A proline set within a helix is the most distinctive residue of this binding site, which spans a helical stretch and the strands beside it. The target is an antibiotic biosynthesis monooxygenase from Bacillota, or possibly one domain of it.

Target sequence: MIKVIAKSIIKDGELEKVIDLYDELVQKTRQEDGCISYDLFQDINNENILTIVEQWESEEHLETHKKTVHFTRIVPQISDKRLNSEINILTKLK

Starting minibinder, 65 residues: GEEETEEEELRATLSRSLSNDMEYLREQGVEGEEFEAKIYNFLAQFSDEIIAILKELYAEKLAEQ

All structures and binding effects here are computed, not measured, and may be mistaken.

At the start, the binder's first helix lays Leu10 and Thr13 against that proline, Pro76. Farther along, its Arg16 forms a salt bridge with target Asp80, and its Tyr24 rests on target Ile9, Leu83 and Asn84. The second helix brings Asn41 and Gln45 to target Ile87. Every change below is made in the binder, and each variant is compared with its parent, the best design so far.

## Variant 1: Position 14

Leu14→Ile is expected to give a weaker binder and is dropped. Either side chain only grazes target Pro76, while binder Asn20 loses its hydrogen bond to target Lys11. Isoleucine branches close to the backbone and may suit the first helix less well.

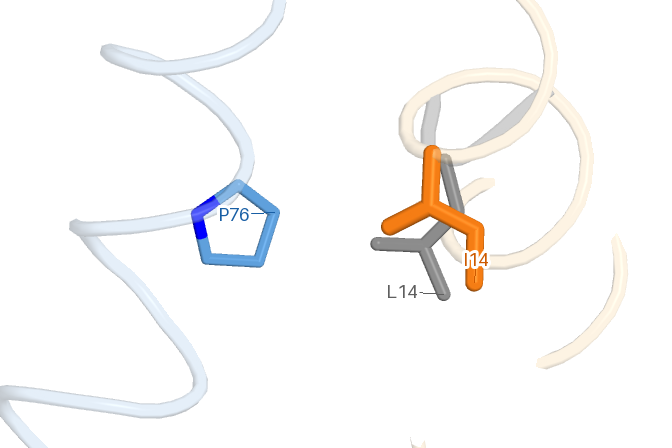
Leu14→Ile beside target Pro76, with the old side chain gray, the new one orange and the target residue blue. In every panel, a dashed line is a polar contact in that particular model; a bond that most other predictions lack is treated as absent in the text.

## Variant 2: Position 44

With Ala44→Leu, the design is expected to be a stronger binder, and it becomes the parent. This second-helix residue keeps its backbone hydrogen bond to target Lys66, so the contacts do not explain the gain. Leucine may offer more nonpolar surface near target Ile87.

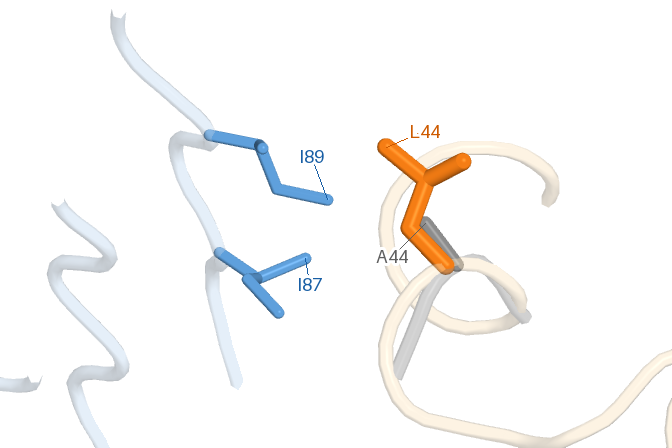
Ala44→Leu with target Ile87 and Ile89.

## Variant 3: Positions 41 and 44

Asn41→Asp and Leu44→Ile together are expected to make a much weaker binder, so the parent stands. Binder Asn41 lies against target Ile87 and hydrogen-bonds to its backbone, whereas aspartate finds no lasting contact. Binder Ile44 retains the bond to target Lys66. A plausible cause is that aspartate lacks the amide's hydrogen-bond donor, though neither change is tested alone.

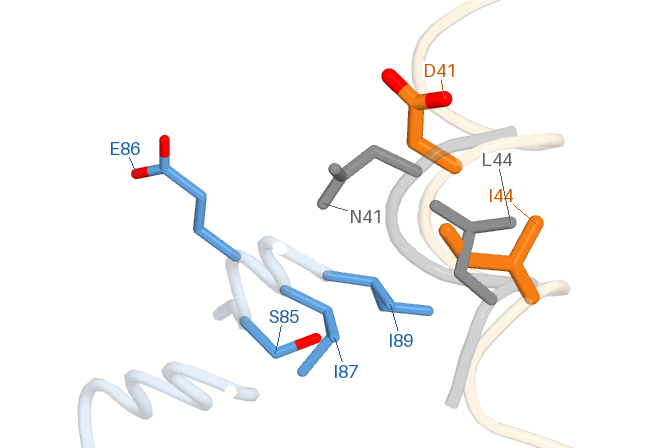
Asn41→Asp and Leu44→Ile near target Ser85, Glu86, Ile87 and Ile89.

## Variant 4: Positions 24, 42 and 44

Combining Tyr24→Ser, Phe42→Leu and Leu44→Phe is expected to yield a far weaker binder, and none is kept. The variant cannot be placed reliably on the target, so its contacts are unknown. Serine removes the ring that covers target Ile9, Leu83 and Asn84, which may account for part of the loss.

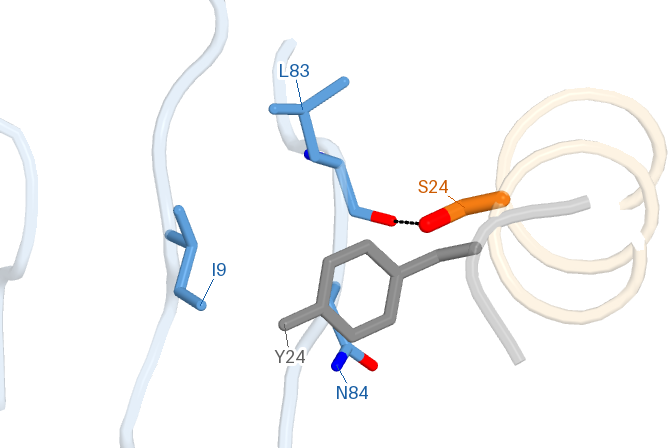
Tyr24→Ser with target Ile9, Leu83 and Asn84.

## Variant 5: Positions 21 and 42

The variant with Asp21→Gln and Phe42→Met is expected to be a stronger binder, and both changes carry forward. Like the aspartate, binder Gln21 touches target Asn84 and bonds to the backbone of target Ser85, although here it lacks the hydrogen bond to Asn84. Binder residue 42 only skims the target before and after. Removing a charge or adding flexibility might help, but the contacts offer no clear reason.

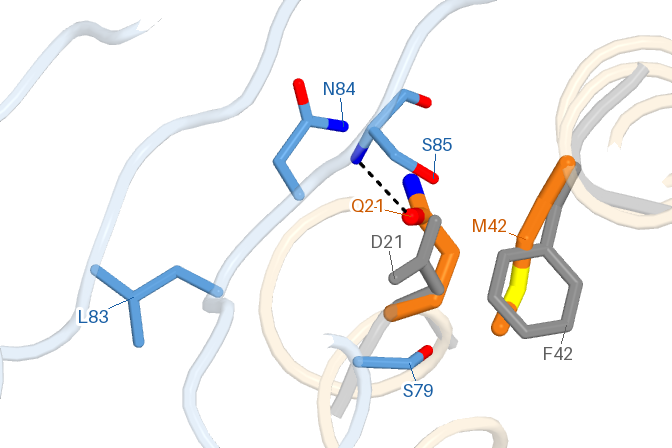
Asp21→Gln and Phe42→Met near target Ser79, Leu83, Asn84 and Ser85.

## Variant 6: Position 44

Leu44→Met leaves expected binding about the same, and leucine stays. Methionine preserves the backbone bond to target Lys66 but gives up the contact with target Ile87 that leucine makes in this parent. Meanwhile, binder Phe46 settles against target Val75, perhaps in compensation.

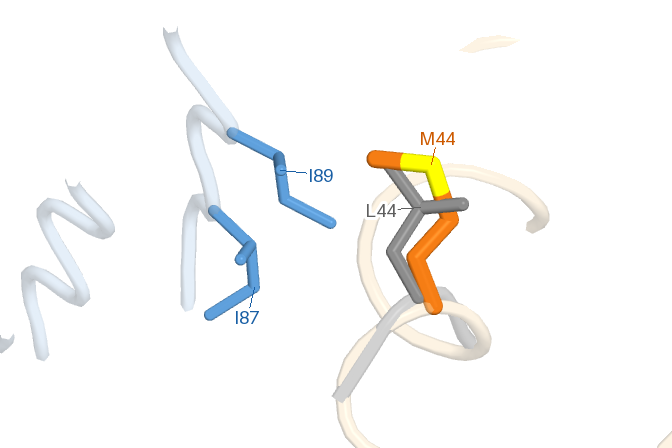
Leu44→Met beside target Ile87 and Ile89.

## Variant 7: Position 45

After Gln45→Gly, the design is expected to be a comparable binder, and the parent is retained. The glutamine hydrogen-bonds to target Arg82 and Ser85 and leans on target Ile87, while glycine hardly reaches the surface. New contacts may offset this: binder Ser17 bonds to the backbone of target Asp80, and binder Phe46 meets target Val75 and Ser79. Interface hydrogen bonds can also be worth little overall, since they replace bonds to water.

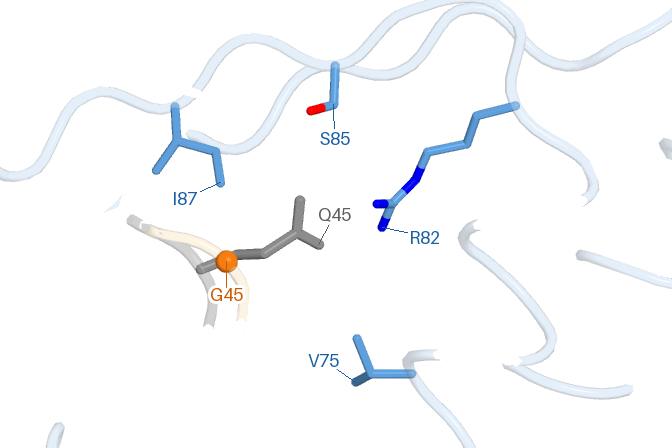
Gln45→Gly with target Val75, Arg82, Ser85 and Ile87.

## Variant 8: Positions 6, 17 and 50

Glu6→Ala, Ser17→Gly and Ile50→Gln are together expected to produce a stronger binder, which becomes the parent. Binder residue 6 has no stable target contact in either form, and Gly17 surrenders serine's hydrogen bonds to target Ser79. On the third helix, Gln50 bonds to the backbone of target Thr72, where isoleucine had no lasting partner.

Binder Leu14 now lies against target Pro76, and binder Phe46 against target Val75 and Ser79, while some contacts lapse, including those from binder Asn20 to target Lys11 and binder Ser47 to target Lys66. The new bond and altered packing may both contribute, but no single change can be credited.

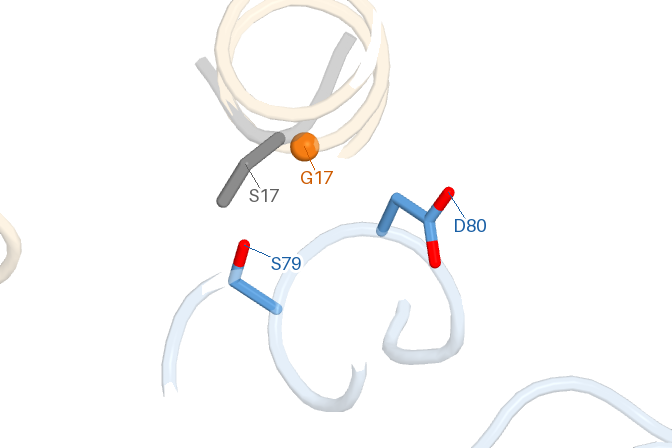
Ser17→Gly beside target Ser79 and Asp80.

## Variant 9: Positions 16, 24 and 46

With Arg16→Ser, Tyr24→Phe and Phe46→Tyr, a much weaker binder is expected, and the set is discarded. At binder position 16, the salt bridge to target Asp80 becomes a hydrogen bond. The binder's Phe24 and Tyr46 retain the earlier ring contacts, and Tyr46 even adds a hydrogen bond to target Ser79. Losing the charge pair is one possible cause, and the cost of burying a hydroxyl is another.

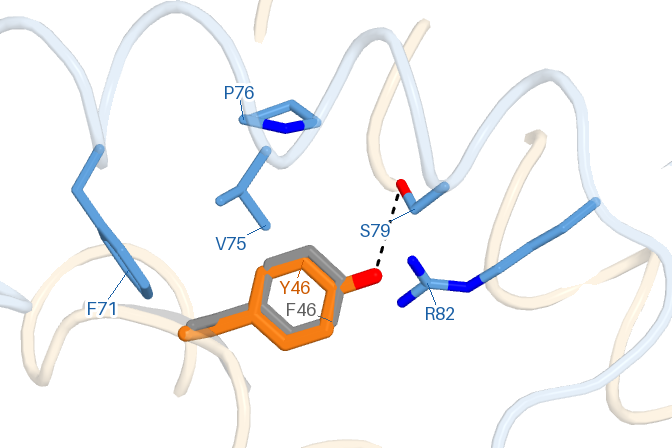
Phe46→Tyr among target Phe71, Val75, Pro76, Ser79 and Arg82.

## Variant 10: Position 46

Phe46→Met alone is expected to make a far weaker binder, so phenylalanine remains. Its ring projects from a binder loop onto target Val75 and Ser79, whereas methionine merely brushes these and target Lys66 and Phe71. Both side chains are nonpolar, which suggests that this patch needs the breadth and rigidity of a ring.

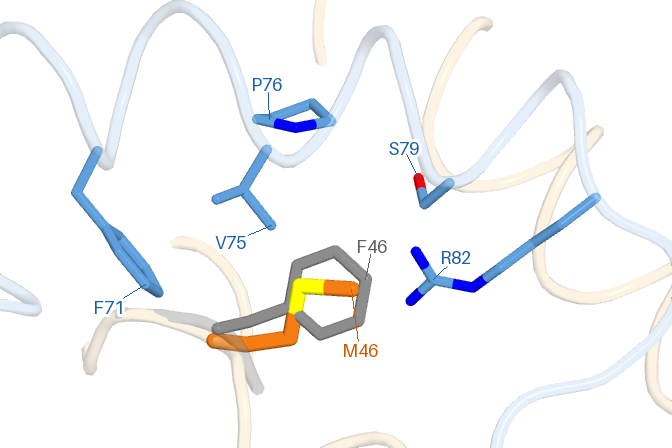
Phe46→Met among target Phe71, Val75, Pro76, Ser79 and Arg82.

## Variant 11: Positions 17 and 42

The design carrying Gly17→Met and Met42→Phe is expected to be a much weaker binder and is set aside. Binder Met17 presses on target Ser79 and Asp80, which glycine only grazes, while residue 42 stays marginal. However, binder Leu10 and Thr13 leave target Pro76, and Thr13 also leaves target Asp80. The long side chain may prop the first helix away, though restoring Phe42 could also matter.

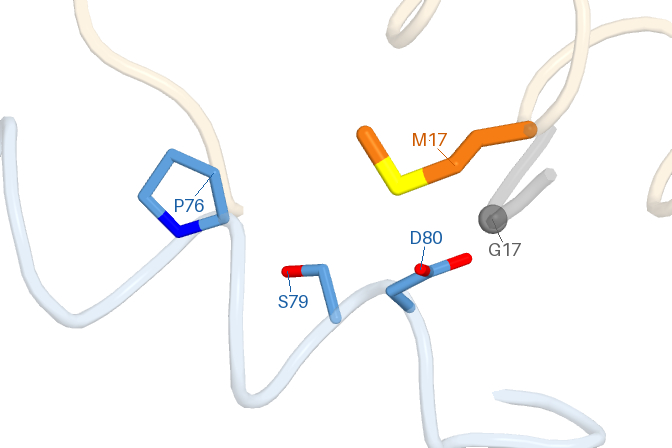
Gly17→Met with target Pro76, Ser79 and Asp80.

## Variant 12: Positions 7 and 23

Glu7→Arg with Glu23→Asp makes little difference to expected binding, and neither is adopted. Both first-helix positions lack persistent target contacts before and after, which probably explains why even a charge reversal is tolerated.

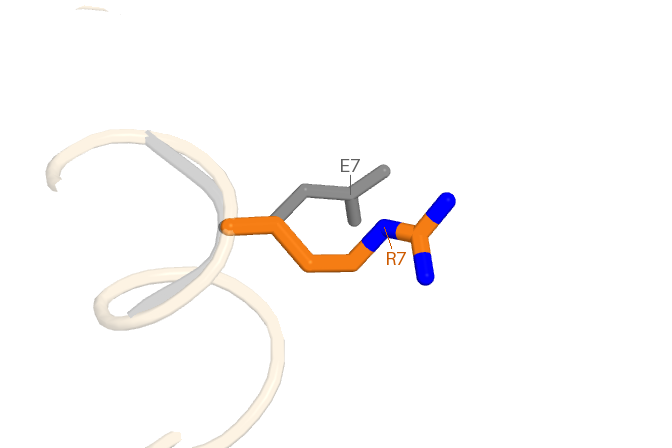
Glu7→Arg, with no target residue near enough to be drawn.

## Variant 13: Position 17

Gly17→Thr is expected to give a binder of similar strength, so glycine stays. Threonine rests on target Ser79 and hydrogen-bonds both to it and to the backbone of target Asp80, but binder Leu14 loses its packing against target Pro76. Polar contacts here seem to trade against nonpolar contact one helical turn away.

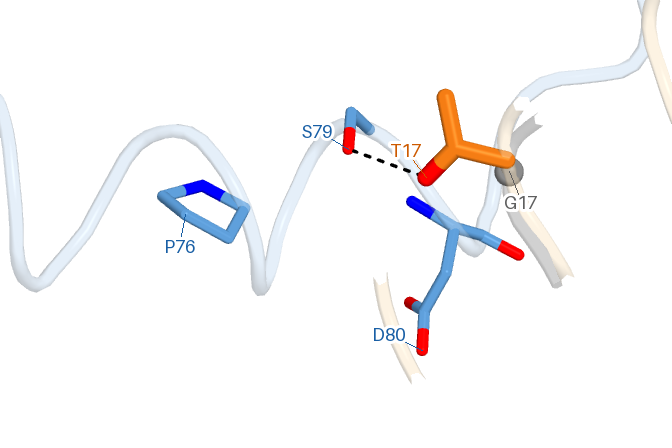
Gly17→Thr with target Pro76, Ser79 and Asp80.

## Variant 14: Positions 13, 20 and 41

From Thr13→Asn, Asn20→Ile and Asn41→Asp, a far weaker binder is expected, and the parent is unchanged. Binder Asn13 still touches target Pro76 but no longer Asp80. Binder Ile20 meets target Leu83, but its hydrocarbon side chain cannot replace asparagine's bonds to the target backbone at Asp80 and Arg82. Binder Asp41 again lacks the bond to target Ile87, and binder Gln21 loses its bond to target Ser85. The shared loss of bonds to the target backbone is a likely explanation.

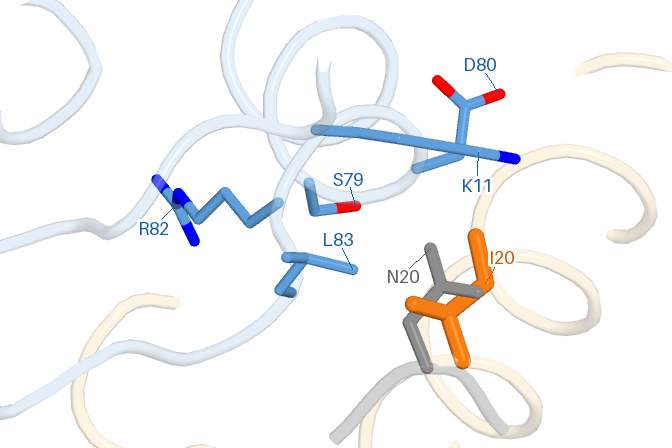
Asn20→Ile near target Lys11, Ser79, Asp80, Arg82 and Leu83.

## Variant 15: Positions 14, 21 and 45

Leu14→Ile, Gln21→Glu and Gln45→Asp are jointly expected to give a much weaker binder and go no further. No dependable bound arrangement emerges. In the parent, Gln21 hydrogen-bonds to target Asn84 and Ser85, and Gln45 to target Arg82 and Ser85. Carboxylates cannot donate hydrogen bonds and are costly to bury, which may compound the loss predicted earlier for Leu14→Ile alone.

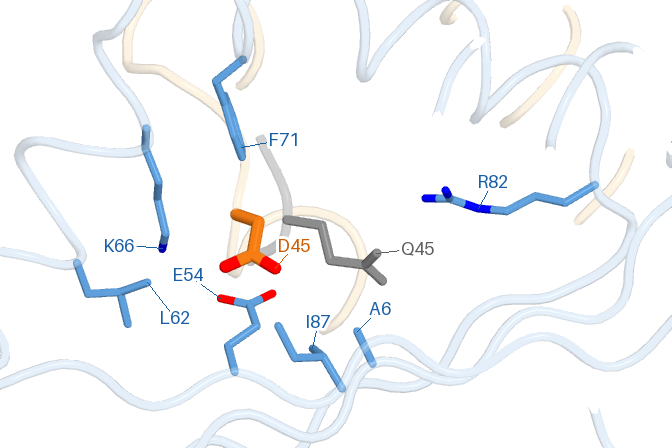
Gln45→Asp, with the variant laid onto the parent's pose, near target Glu54, Lys66, Phe71, Arg82 and Ile87.

## Variant 16: Positions 13, 14 and 21

The combination of Thr13→Gly, Leu14→Arg and Gln21→Asp is expected to be a far weaker binder and is not kept. Its placement is too uncertain to assign contacts. The parent's Thr13 and Leu14 both cover target Pro76, so removing one side chain and charging the other plausibly spoils that patch. The charge returning near target Asn84 may add to the cost.

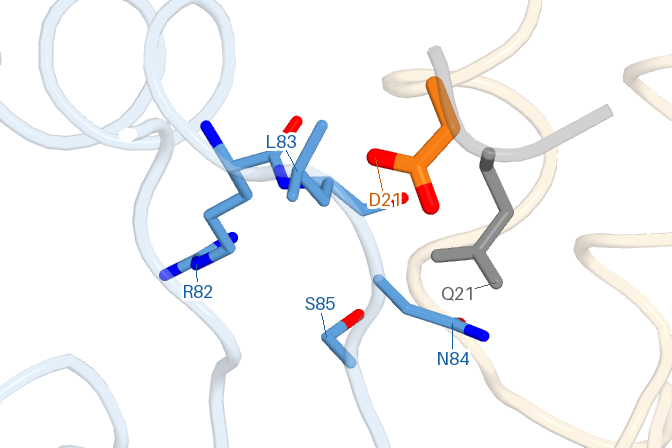
Gln21→Asp with target Arg82, Leu83, Asn84 and Ser85.

## Variant 17: Position 44

With Leu44→Phe, the binder is expected to be about as strong as its parent, which stays. The ring keeps leucine's contact with target Ile87 and extends to target Ile89, while the backbone bond to target Lys66 persists. There is apparently room for more bulk here, but little reward for it.

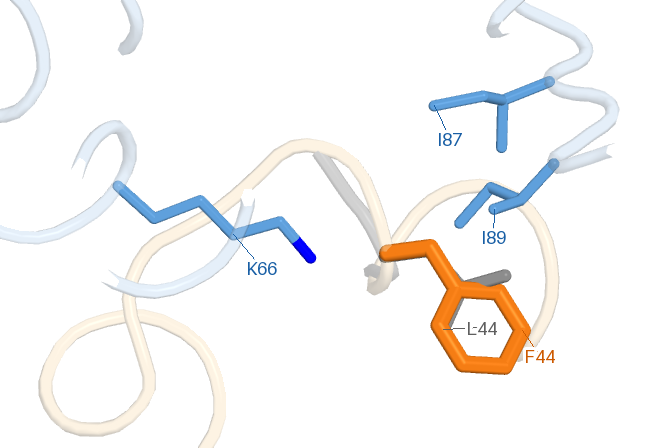
Leu44→Phe beside target Lys66, Ile87 and Ile89.

## Variant 18: Positions 13, 24 and 50

Thr13→Asn, Tyr24→Asn and Gln50→His are expected to make a much weaker binder, and all are dropped. Binder residues 13 and 50 lose their hold on the target, and Asn24 exchanges the ring's packing for a bond to the backbone of target Arg82. The binder shifts, gaining some contacts but parting its Leu10 and Leu14 from target Pro76 and its Arg16 from target Asp80. The replaced residues may together help set its position.

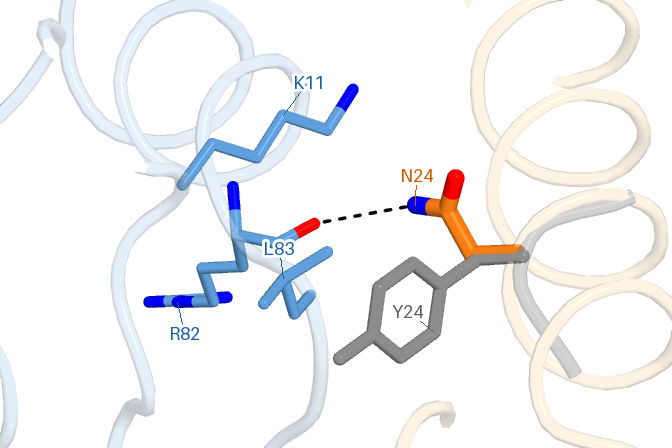
Tyr24→Asn, with the old binder laid onto the new pose, near target Lys11, Arg82 and Leu83.

## What this target wants

The best design is variant 8, which is expected to be a far stronger binder than the starting design. It carries Glu6→Ala, Ser17→Gly, Asp21→Gln, Phe42→Met, Ala44→Leu and Ile50→Gln.

Final sequence: GEEETAEEELRATLSRGLSNQMEYLREQGVEGEEFEAKIYNMLLQFSDEQIAILKELYAEKLAEQ

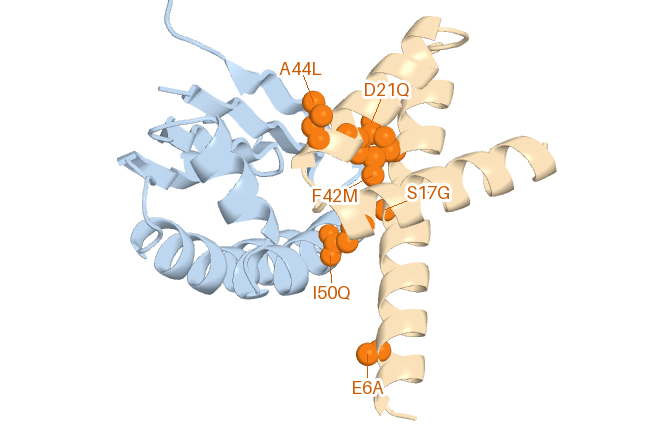
The final complex, with the target pale blue, the binder pale orange and side chains that differ from the start as orange spheres.

On the target's helical side, the predictions favor binder Leu10, Thr13 and Leu14 around target Pro76, and binder Phe46 against target Val75 and Ser79. Toward the strands, they favor a sizeable nonpolar residue at binder position 44, where leucine, methionine and phenylalanine fare alike, and probably a ring at position 24 over target Ile9, Leu83 and Asn84.

The favored polar contacts are largely binder amides bonding to target backbone: Asn20 to Asp80 and Arg82, Gln21 to Ser85, Asn41 to Ile87, and Gln50 to Thr72. Binder Arg16 adds a charge pair with target Asp80. Support for these comes from combined changes, so their individual worth is uncertain. Binder position 17 accepts glycine or threonine, and position 45 tolerates losing its side chain.

The predictions argue most directly against isoleucine at binder position 14 and methionine at 46. With less certainty, they also discourage a long side chain at 17, a small polar one at 24, and acidic residues in place of the amides at 21, 41 and 45.